Researcher: A helical methionine, ringed by side chains from both antibody chains, marks this site on the DUF721 domain-containing protein of a Flavobacteriales bacterium.

The target sequence is: MKRDKNDMTLGEAIEYYLRSTKMYSRYQEQEVISNWNSVMGEAIARHTKDIQVRNSVLYVKLDSAVLRKELEMGREKVVRNLNSSVGFQVINTIKFI

The starting antibody Fv, numbered sequentially along each chain, is: VH: EVQLVESGGGLVKPGGSLKLSCAASGFTLSNYAMSWVRQTPEKRLELVAHINSSGSSTYYPDTVKGRFTISRDNAKNTLYLQMSSLKSEDTAMYYCTRLPLFVYILLYWGQGTTLTVSS VL: DIVMTQSHKFMSTSVGDRVSITCKASQDVGHDLAWYQQRPGQSPKLLIYSANRRYTGVPDRFTGSGSGTDFTFTISSVQAEDLAVYYCQQYEGIRVTFGGGTKLEIK

The predicted pose of the binder on its target:
């Protein structure tokens, strides 16, 4: 148990940091998924069949090949908009499938 | 197939007014951002008006701001450009363009309609 | 506004030659750069976006490169149908601007 102000070992500080970082990352990934409909709009949300984050990549399944091709043209802007909606850089890229 | 067909161009005297139309087919106009781009006799290209997909926001460069108005009629799937206080430097081929989502790339272009402003 | 400069208004070339057209932006536009082809009597057509990505159906002899302020459009082996004016366009924001165009003449 810690006493007073000389409380945390280096190993404890490292573990606390890692746990906090991982919890924040998972929370923010869920926020990106939750914000998809509002960021992208109803028309795109209607065509979205599945959405997941894995290894900082957002995977989005769309039921329209035309929509997929056009969204690919603006992929970097979509990433920027989604990250901005959370206020943190959560995803590095999107893969439309 | 996406098609854009402009009309309404012609000869107008300085100070005059003219309204251009762009009939859209192969897509629902209200789902996409749209722009008008003009090409001068010197073959320079210039954005003259932009409207976002919802119609809540428009943009005009300073060269035409206050004189040009972009609008649309969703029931007719038609985009418009109302031009007033026309000047000789407004003489150009006017193109209707449709943008992809989220980027200002001009993906689809109509055939253009010509405006000539001359005494 | 971001000024886009294409230093050559005209370039003369022969079928089979390699040709490069340059475009300079007055400030950093990242990769938000497109190239358009306008053949005589036709509307502009998108060839390249994101500085180096070919749009669907564009032949692989057309390539783009560069980032920031300096951009190059290259035709690796010019064909007769490549007679056109080529425009660069930045789209960093809503205030899109175009280069003055480079007319490629086939000799």
């Amino acid at each position: 148990m810690k006493r007073d102000k000389n409380d945390m070992t280096l190993g404890e500080a490292i573990e606390y940091y890692l746990r906090s970082t991982k919890m924040y990352s998972r929370y923010q990934e869920q926020e990106v998924i939750s914000n998809w409909n509002s960021v992208m709009g109803e028309a795109i949300a209607r065509h979205t069949k599945d959405i997941q984050v894995r290894n900082s990549v957002l995977y989005v399944k769309l039921d329209s090949a035309v929509l997929r091709k056009e969204l690919e043209m603006g992929r970097e802007k979509v990433v920027r908009n989604l990250n901005s909606s959370v206020g943190f850089q959560v995803i590095n890229t999107i893969k439309f499938i | 197939e996406v098609q854009l067909v402009e009309s309404g161009g012609g000869l107008v005297k300085p100070g005059g007014s003219l309204k251009l139309s762009c009939a859209a087919s192969g897509f629902t106009l209200s789902n996409y951002a749209m722009s008008w781009v003009r090409q001068t006799p010197e073959k320079r290209l210039e954005l003259v008006a932009h409207i976002n997909s919802s119609g809540s926001s428009t943009y005009y460069p300073d060269t035409v701001k206050g004189r040009f108005t972009i609008s649309r009629d969703n029931a007719k799937n038609t985009l418009y450009l109302q031009m007033s206080s026309l000047k000789s430097e407004d003489t150009a081929m006017y193109y209707c363009t449709r943008l992809p989502l989220f980027v200002y790339i001009l993906l689809y272009w109509g055939q253009g309609t010509t405006l000539t402003v001359s005494s | 506004d971001i000024v886009m400069t294409q230093s050559h208004k005209f370039m003369s070339t022969s079928v089979g030659d390699r040709v490069s057209i340059t475009c300079k932006a007055s400030q950093d536009v990242g990769h938000d750069l497109a190239w358009y082809q306008q053949r005589p009597g036709q509307s502009p057509k998108l060839l390249i976006y994101s500085a180096n990505r070919r749009y669907t159906g564009v032949p692989d002899r057309f390539t783009g490169s560069g980032s920031g302020t300096d951009f190059t459009f290259t035709i690796s082996s010019v064909q007769a149908e490549d007679l056109a004016v080529y425009y660069c366009q930045q789209y960093e924001g809503i205030r899109v601007t175009f280069g003055g165009g480079t007319k490629l003449e086939i000799k």

How do they meet?

Modeller: The structures and binding effects are all computed, not measured, and may be mistaken. That methionine, target M73, lies against heavy P100, I105 and L107 and light Y49 and Y55. Heavy L101 and F102 cover a hydrophobic patch around target I44 and L71. Salt bridges join heavy R98 to target E70 and light R53 to target E76.

Researcher: What does heavy N31->D do in CDR-H1?

Modeller: It is computed to be favorable and is carried forward. The asparagine has no steady contact, whereas the aspartate rests against target A43. Its negative charge may also suit nearby target R46.

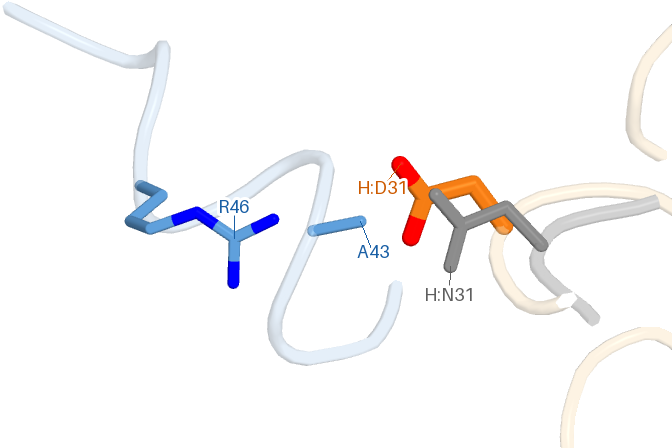
Heavy N31->D beside target A43 and R46, with the old side chain gray, the new one orange and target residues blue. Throughout, dashed lines are the polar contacts of just the one model drawn; only those that persist from model to model count as bonds in the text.

Researcher: And light G30->Y, in CDR-L1?

Modeller: This is computed to be favorable too, and it stays. Glycine makes no lasting contact, but tyrosine reaches target R80, and an aromatic ring is a plausible partner for arginine's flat end. CDR-H3 also shifts: heavy P100 moves from target M73 to E70, while heavy L101 and F102 leave target L71 and pick up L67 and N81, respectively. The benefit may therefore extend beyond the ring.

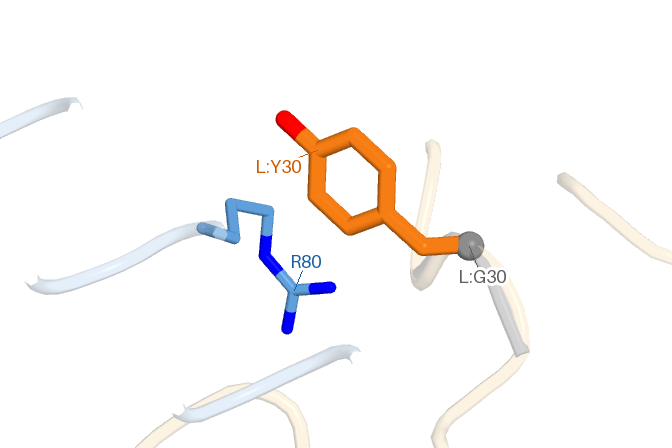
Light G30->Y with target R80, the old binder overlaid on the new pose.

Researcher: What about heavy I105->A, in CDR-H3?

Modeller: The replacement is computed to be unfavorable, so isoleucine remains. Alanine loses the contact with target M73. Heavy P100 returns from target E70 to M73, and CDR-H1 gains contacts with target H47 and E70, but these apparently do not make up for the missing hydrophobic bulk.

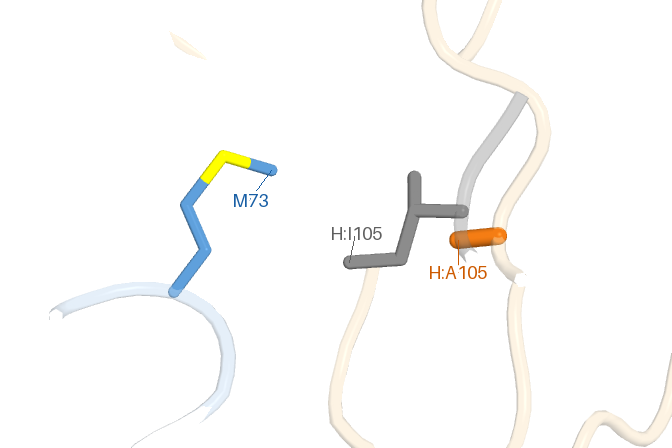
Heavy I105->A with target M73.

Researcher: How does heavy L101->Y fare in the same loop?

Modeller: It is computed to be unfavorable and is dropped. Leucine touches target A43, I44 and L67, while tyrosine touches I44, L67 and L71. That exchange alone does not explain the result, though a larger ring with a polar tip may fit this patch less comfortably.

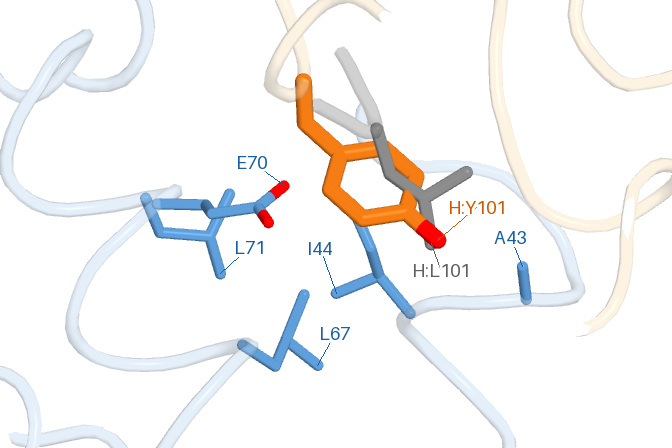
Heavy L101->Y among target A43, I44, L67, E70 and L71.

Researcher: And next door, heavy P100->L?

Modeller: That mutant is computed to be favorable and becomes the best design so far. Proline lies against target E70, whereas leucine spans E70 and M73. Hydrogen bonds appear from heavy D31 to target H47 and from heavy Y32 to target E70, although heavy V103 leaves target G74, and heavy I105 and L107 leave target M73. Removing proline's backbone constraint may let the loop settle differently.

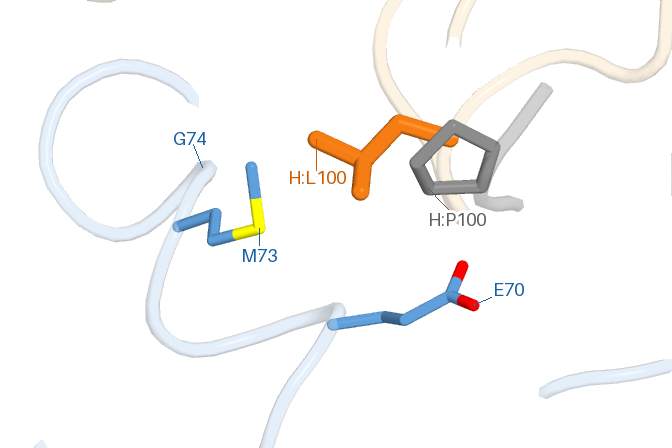
Heavy P100->L with target E70, M73 and G74.

Researcher: What happens with heavy V103->I, further along CDR-H3?

Modeller: The effect is computed to be unfavorable, and valine is kept. Valine sits against target K77, while isoleucine meets L71 and G74 instead. New hydrogen bonds form to target K77 and M73, but heavy L101 loses target L67 and its backbone bond to E70, and heavy F102 loses target I44. The extra carbon seems to displace its neighbors.

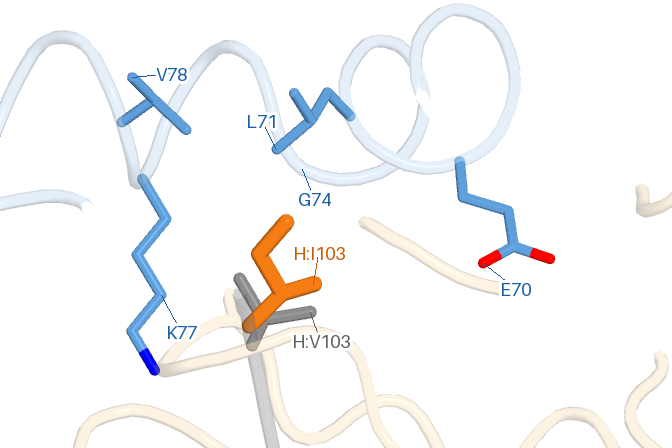
Heavy V103->I among target E70, L71, G74, K77 and V78.

Researcher: What about light R53->K, in CDR-L2?

Modeller: It is computed to be neutral, so arginine stays. The starting salt bridge is absent from the best design so far, and neither side chain holds a steady target contact here.

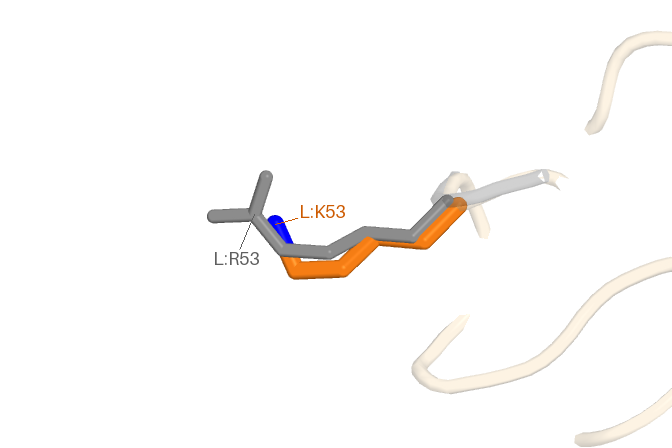
Light R53->K, with no target residue close enough to draw.

Researcher: And light T56->S, in that loop?

Modeller: This too is computed to be neutral and is not adopted. Neither threonine nor serine engages the target consistently, so the lost methyl group probably has little to do.

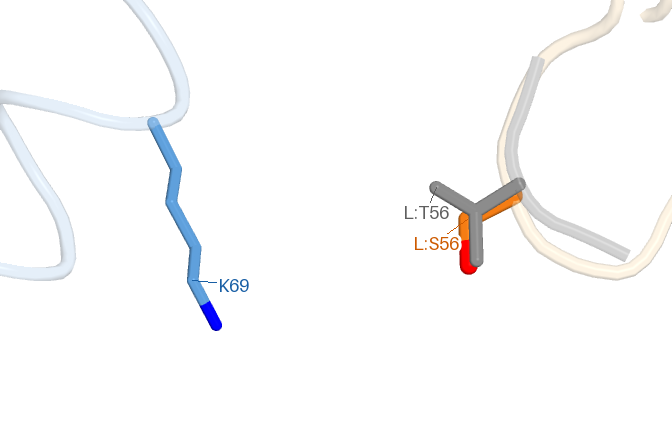
Light T56->S with target K69.

Researcher: How about heavy S30->M + heavy L101->W + light E92->D, across CDR-H1, CDR-H3 and CDR-L3?

Modeller: Together they are computed to be strongly unfavorable, and all are discarded. Heavy S30 grazes target A43 and R46, and methionine only brushes R46. Light D92 preserves the glutamate's backbone hydrogen bond to target K77. Tryptophan at heavy 101 adds target A43 and H47 to leucine's contacts but loses the backbone bond to target E70, against which heavy Y32 also stops packing. Excess bulk would agree with the tyrosine result, but this mutant cannot single out one replacement.

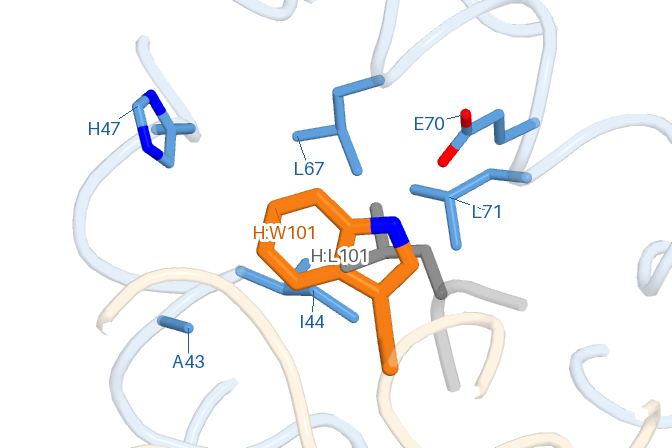
Heavy L101->W among target A43, I44, H47, L67, E70 and L71.

Researcher: What does light I94->V do in CDR-L3?

Modeller: It is computed to be neutral, leaving isoleucine in place. Neither residue has a stable partner on the target, which fits the lack of effect.

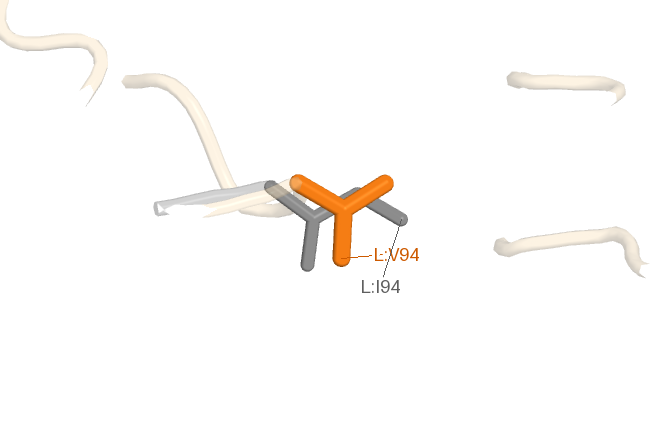
Light I94->V, with no target residue near enough to show.

Researcher: And heavy L100->N + light Y30->D + light H31->G, in CDR-H3 and CDR-L1?

Modeller: The combination is computed to be neutral and is not carried forward. Heavy N100 trades leucine's packing against target E70 and M73 for a hydrogen bond to the E70 backbone. Light D30 replaces ring contact with a salt bridge to target R80. Light G31 gives up histidine's hydrogen bond and packing with target E76, although light R53 regains its salt bridge there. Gains and losses may cancel.

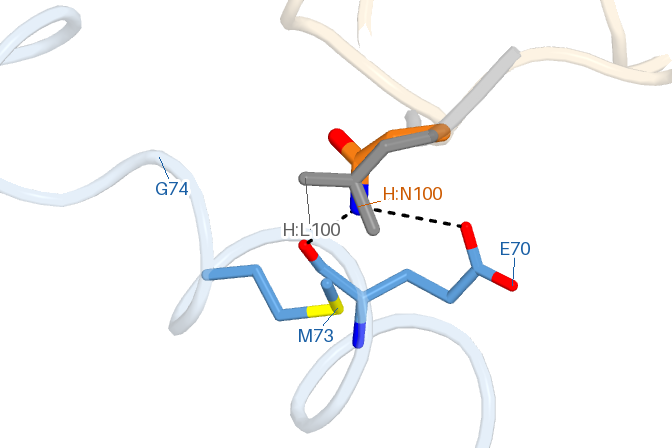
Heavy L100->N with target E70, M73 and G74.

Researcher: What about heavy F102->L, in CDR-H3?

Modeller: That is computed to be strongly unfavorable, so phenylalanine stays. Its ring spans target V39, M40 and I44 on one helical stretch and K77, V78 and N81 on another. Leucine retains only target M40 and I44. Hydrophobicity alone appears insufficient without the size and shape to bridge both sides.

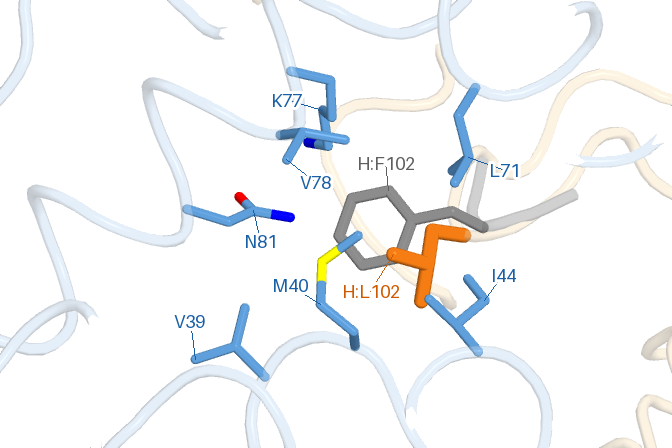
Heavy F102->L among target V39, M40, I44, L71, K77, V78 and N81.

Researcher: How does heavy Y32->N + light Y30->D + light D32->E fare, in CDR-H1 and CDR-L1?

Modeller: This mutant is computed to be strongly unfavorable and is set aside. Heavy N32 loses tyrosine's packing against target L67 and E70 and its hydrogen bond to E70. Light D30 loses touch with target R80, while light E32 keeps aspartate's salt bridges to target K77 and R80. Hydrogen bonds from heavy D31 to target H47 and heavy L101 to target E70 also disappear. Losing the heavy-chain ring is a plausible cause, but the replacements are not separated.

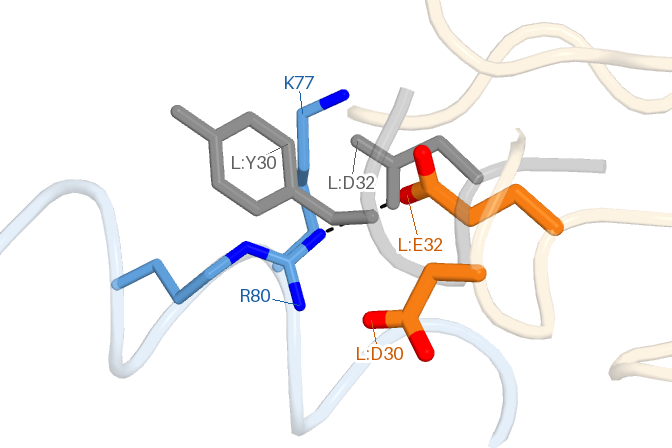
Light D32->E + light Y30->D with target K77 and R80.

Researcher: And light Y49->S, in the framework?

Modeller: The change is computed to be strongly unfavorable, and tyrosine is retained. Both residues touch target M73, and serine even adds a hydrogen bond to its backbone, as does light S50. However, heavy Y32 loses its hold on target E70, and heavy D31 no longer leans on target H47. The ring may help position the whole interface in a way that extra hydrogen bonds cannot.

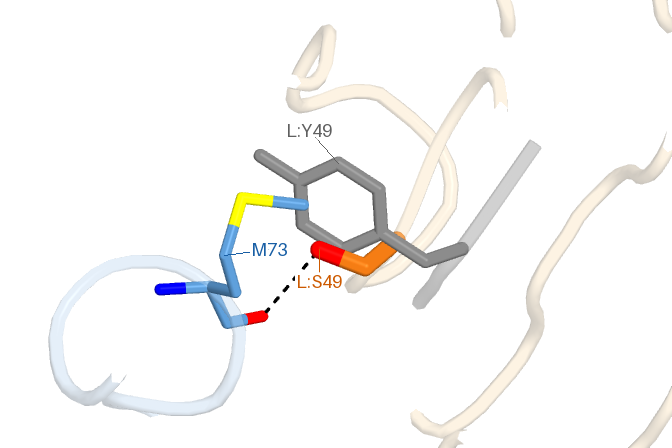
Light Y49->S with target M73.

Researcher: What happens with heavy L101->P, back in CDR-H3?

Modeller: It is computed to be neutral, so leucine remains. Proline keeps target L67 and L71 but loses I44. Lacking an amide hydrogen, it rests against target E70 without leucine's backbone bond. A compact nonpolar residue thus seems tolerated even without that bond.

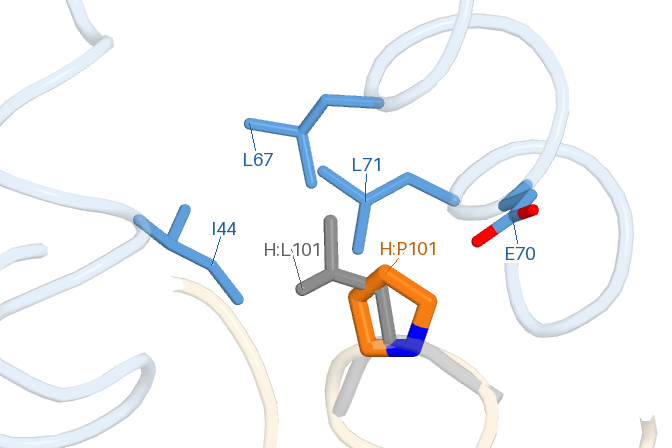
Heavy L101->P among target I44, L67, E70 and L71.

Researcher: What about heavy L100->N + heavy L101->V + light Y30->D?

Modeller: This set is computed to be favorable and becomes the best design so far. Heavy N100 again exchanges packing for a hydrogen bond to the target E70 backbone, and light D30 exchanges ring contact for a salt bridge to target R80. Heavy V101 keeps leucine's contacts with target I44, L67 and L71 and its backbone bond to E70, and now packs against E70 as well. Heavy L107 regains target M73 and light R53 regains target E76, though heavy Y32 and F102 shed some contacts.

Compared with the earlier neutral combination, this one both adds valine and keeps light H31, so the credit cannot go to either alone.

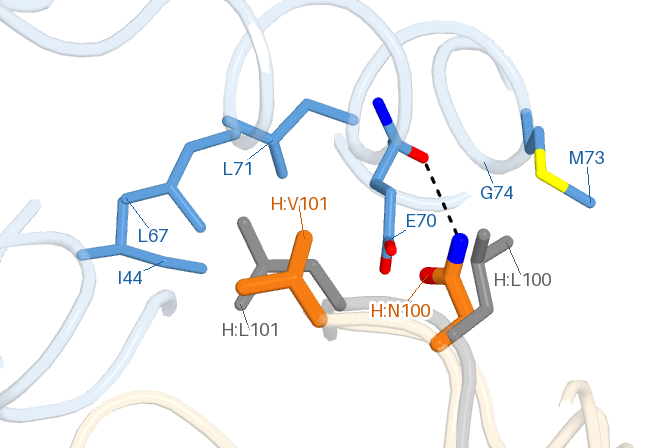
Heavy L101->V + heavy L100->N among target I44, L67, E70, L71, M73 and G74.

Researcher: And light R53->K in this setting?

Modeller: Again it is computed to be neutral, and arginine stays. Lysine preserves the salt bridge to target E76 and avoids arginine's close approach to the like-charged target R75, with no evident benefit. Either positive side chain seems adequate.

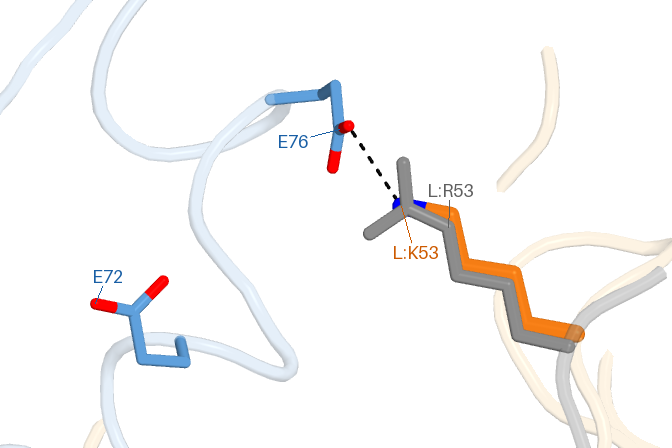
Light R53->K with target E72 and E76.

Researcher: Which design comes out best overall?

Modeller: The one carrying heavy N31->D + heavy P100->N + heavy L101->V + light G30->D, which is computed to be far more favorable than the start.

Its sequence is: VH: EVQLVESGGGLVKPGGSLKLSCAASGFTLSDYAMSWVRQTPEKRLELVAHINSSGSSTYYPDTVKGRFTISRDNAKNTLYLQMSSLKSEDTAMYYCTRLNVFVYILLYWGQGTTLTVSS VL: DIVMTQSHKFMSTSVGDRVSITCKASQDVDHDLAWYQQRPGQSPKLLIYSANRRYTGVPDRFTGSGSGTDFTFTISSVQAEDLAVYYCQQYEGIRVTFGGGTKLEIK

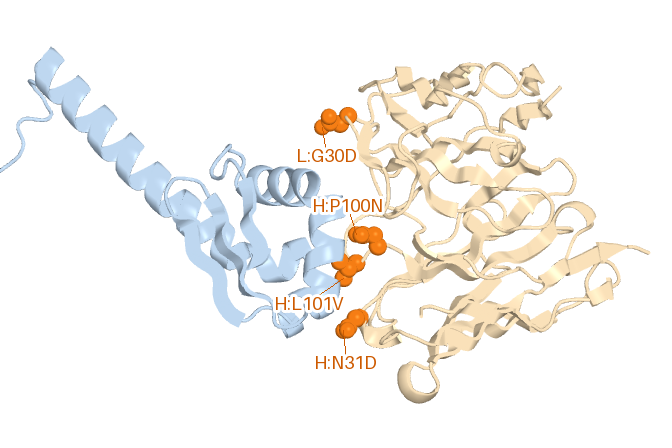
The whole final complex, with the target pale blue, the binder pale orange and side chains that differ from the start as orange spheres.

Researcher: What does this target want from a binder?

Modeller: The predictions favor a closely fitted hydrophobic center. That means phenylalanine at heavy 102, reaching from target M40 and I44 to K77 and V78, beside a modest aliphatic residue at heavy 101. They favor tyrosine at light 49 against target M73, accompanied by light Y55 and heavy L107. Heavy 100 can offer leucine's packing or, in the right combination, asparagine's hydrogen bond to target E70, which heavy Y32 and R98 also engage.

Around that center, they favor complementary charges: heavy D31 by target R46 and H47, light D30 and D32 by target R80 and K77, and a positive residue at light 53 by target E76.

They argue against large aromatics at heavy 101, enlarging heavy V103, and shrinking heavy F102, heavy I105 or light Y49. Removing heavy Y32 is also suspect, though that evidence comes only from a combined mutant.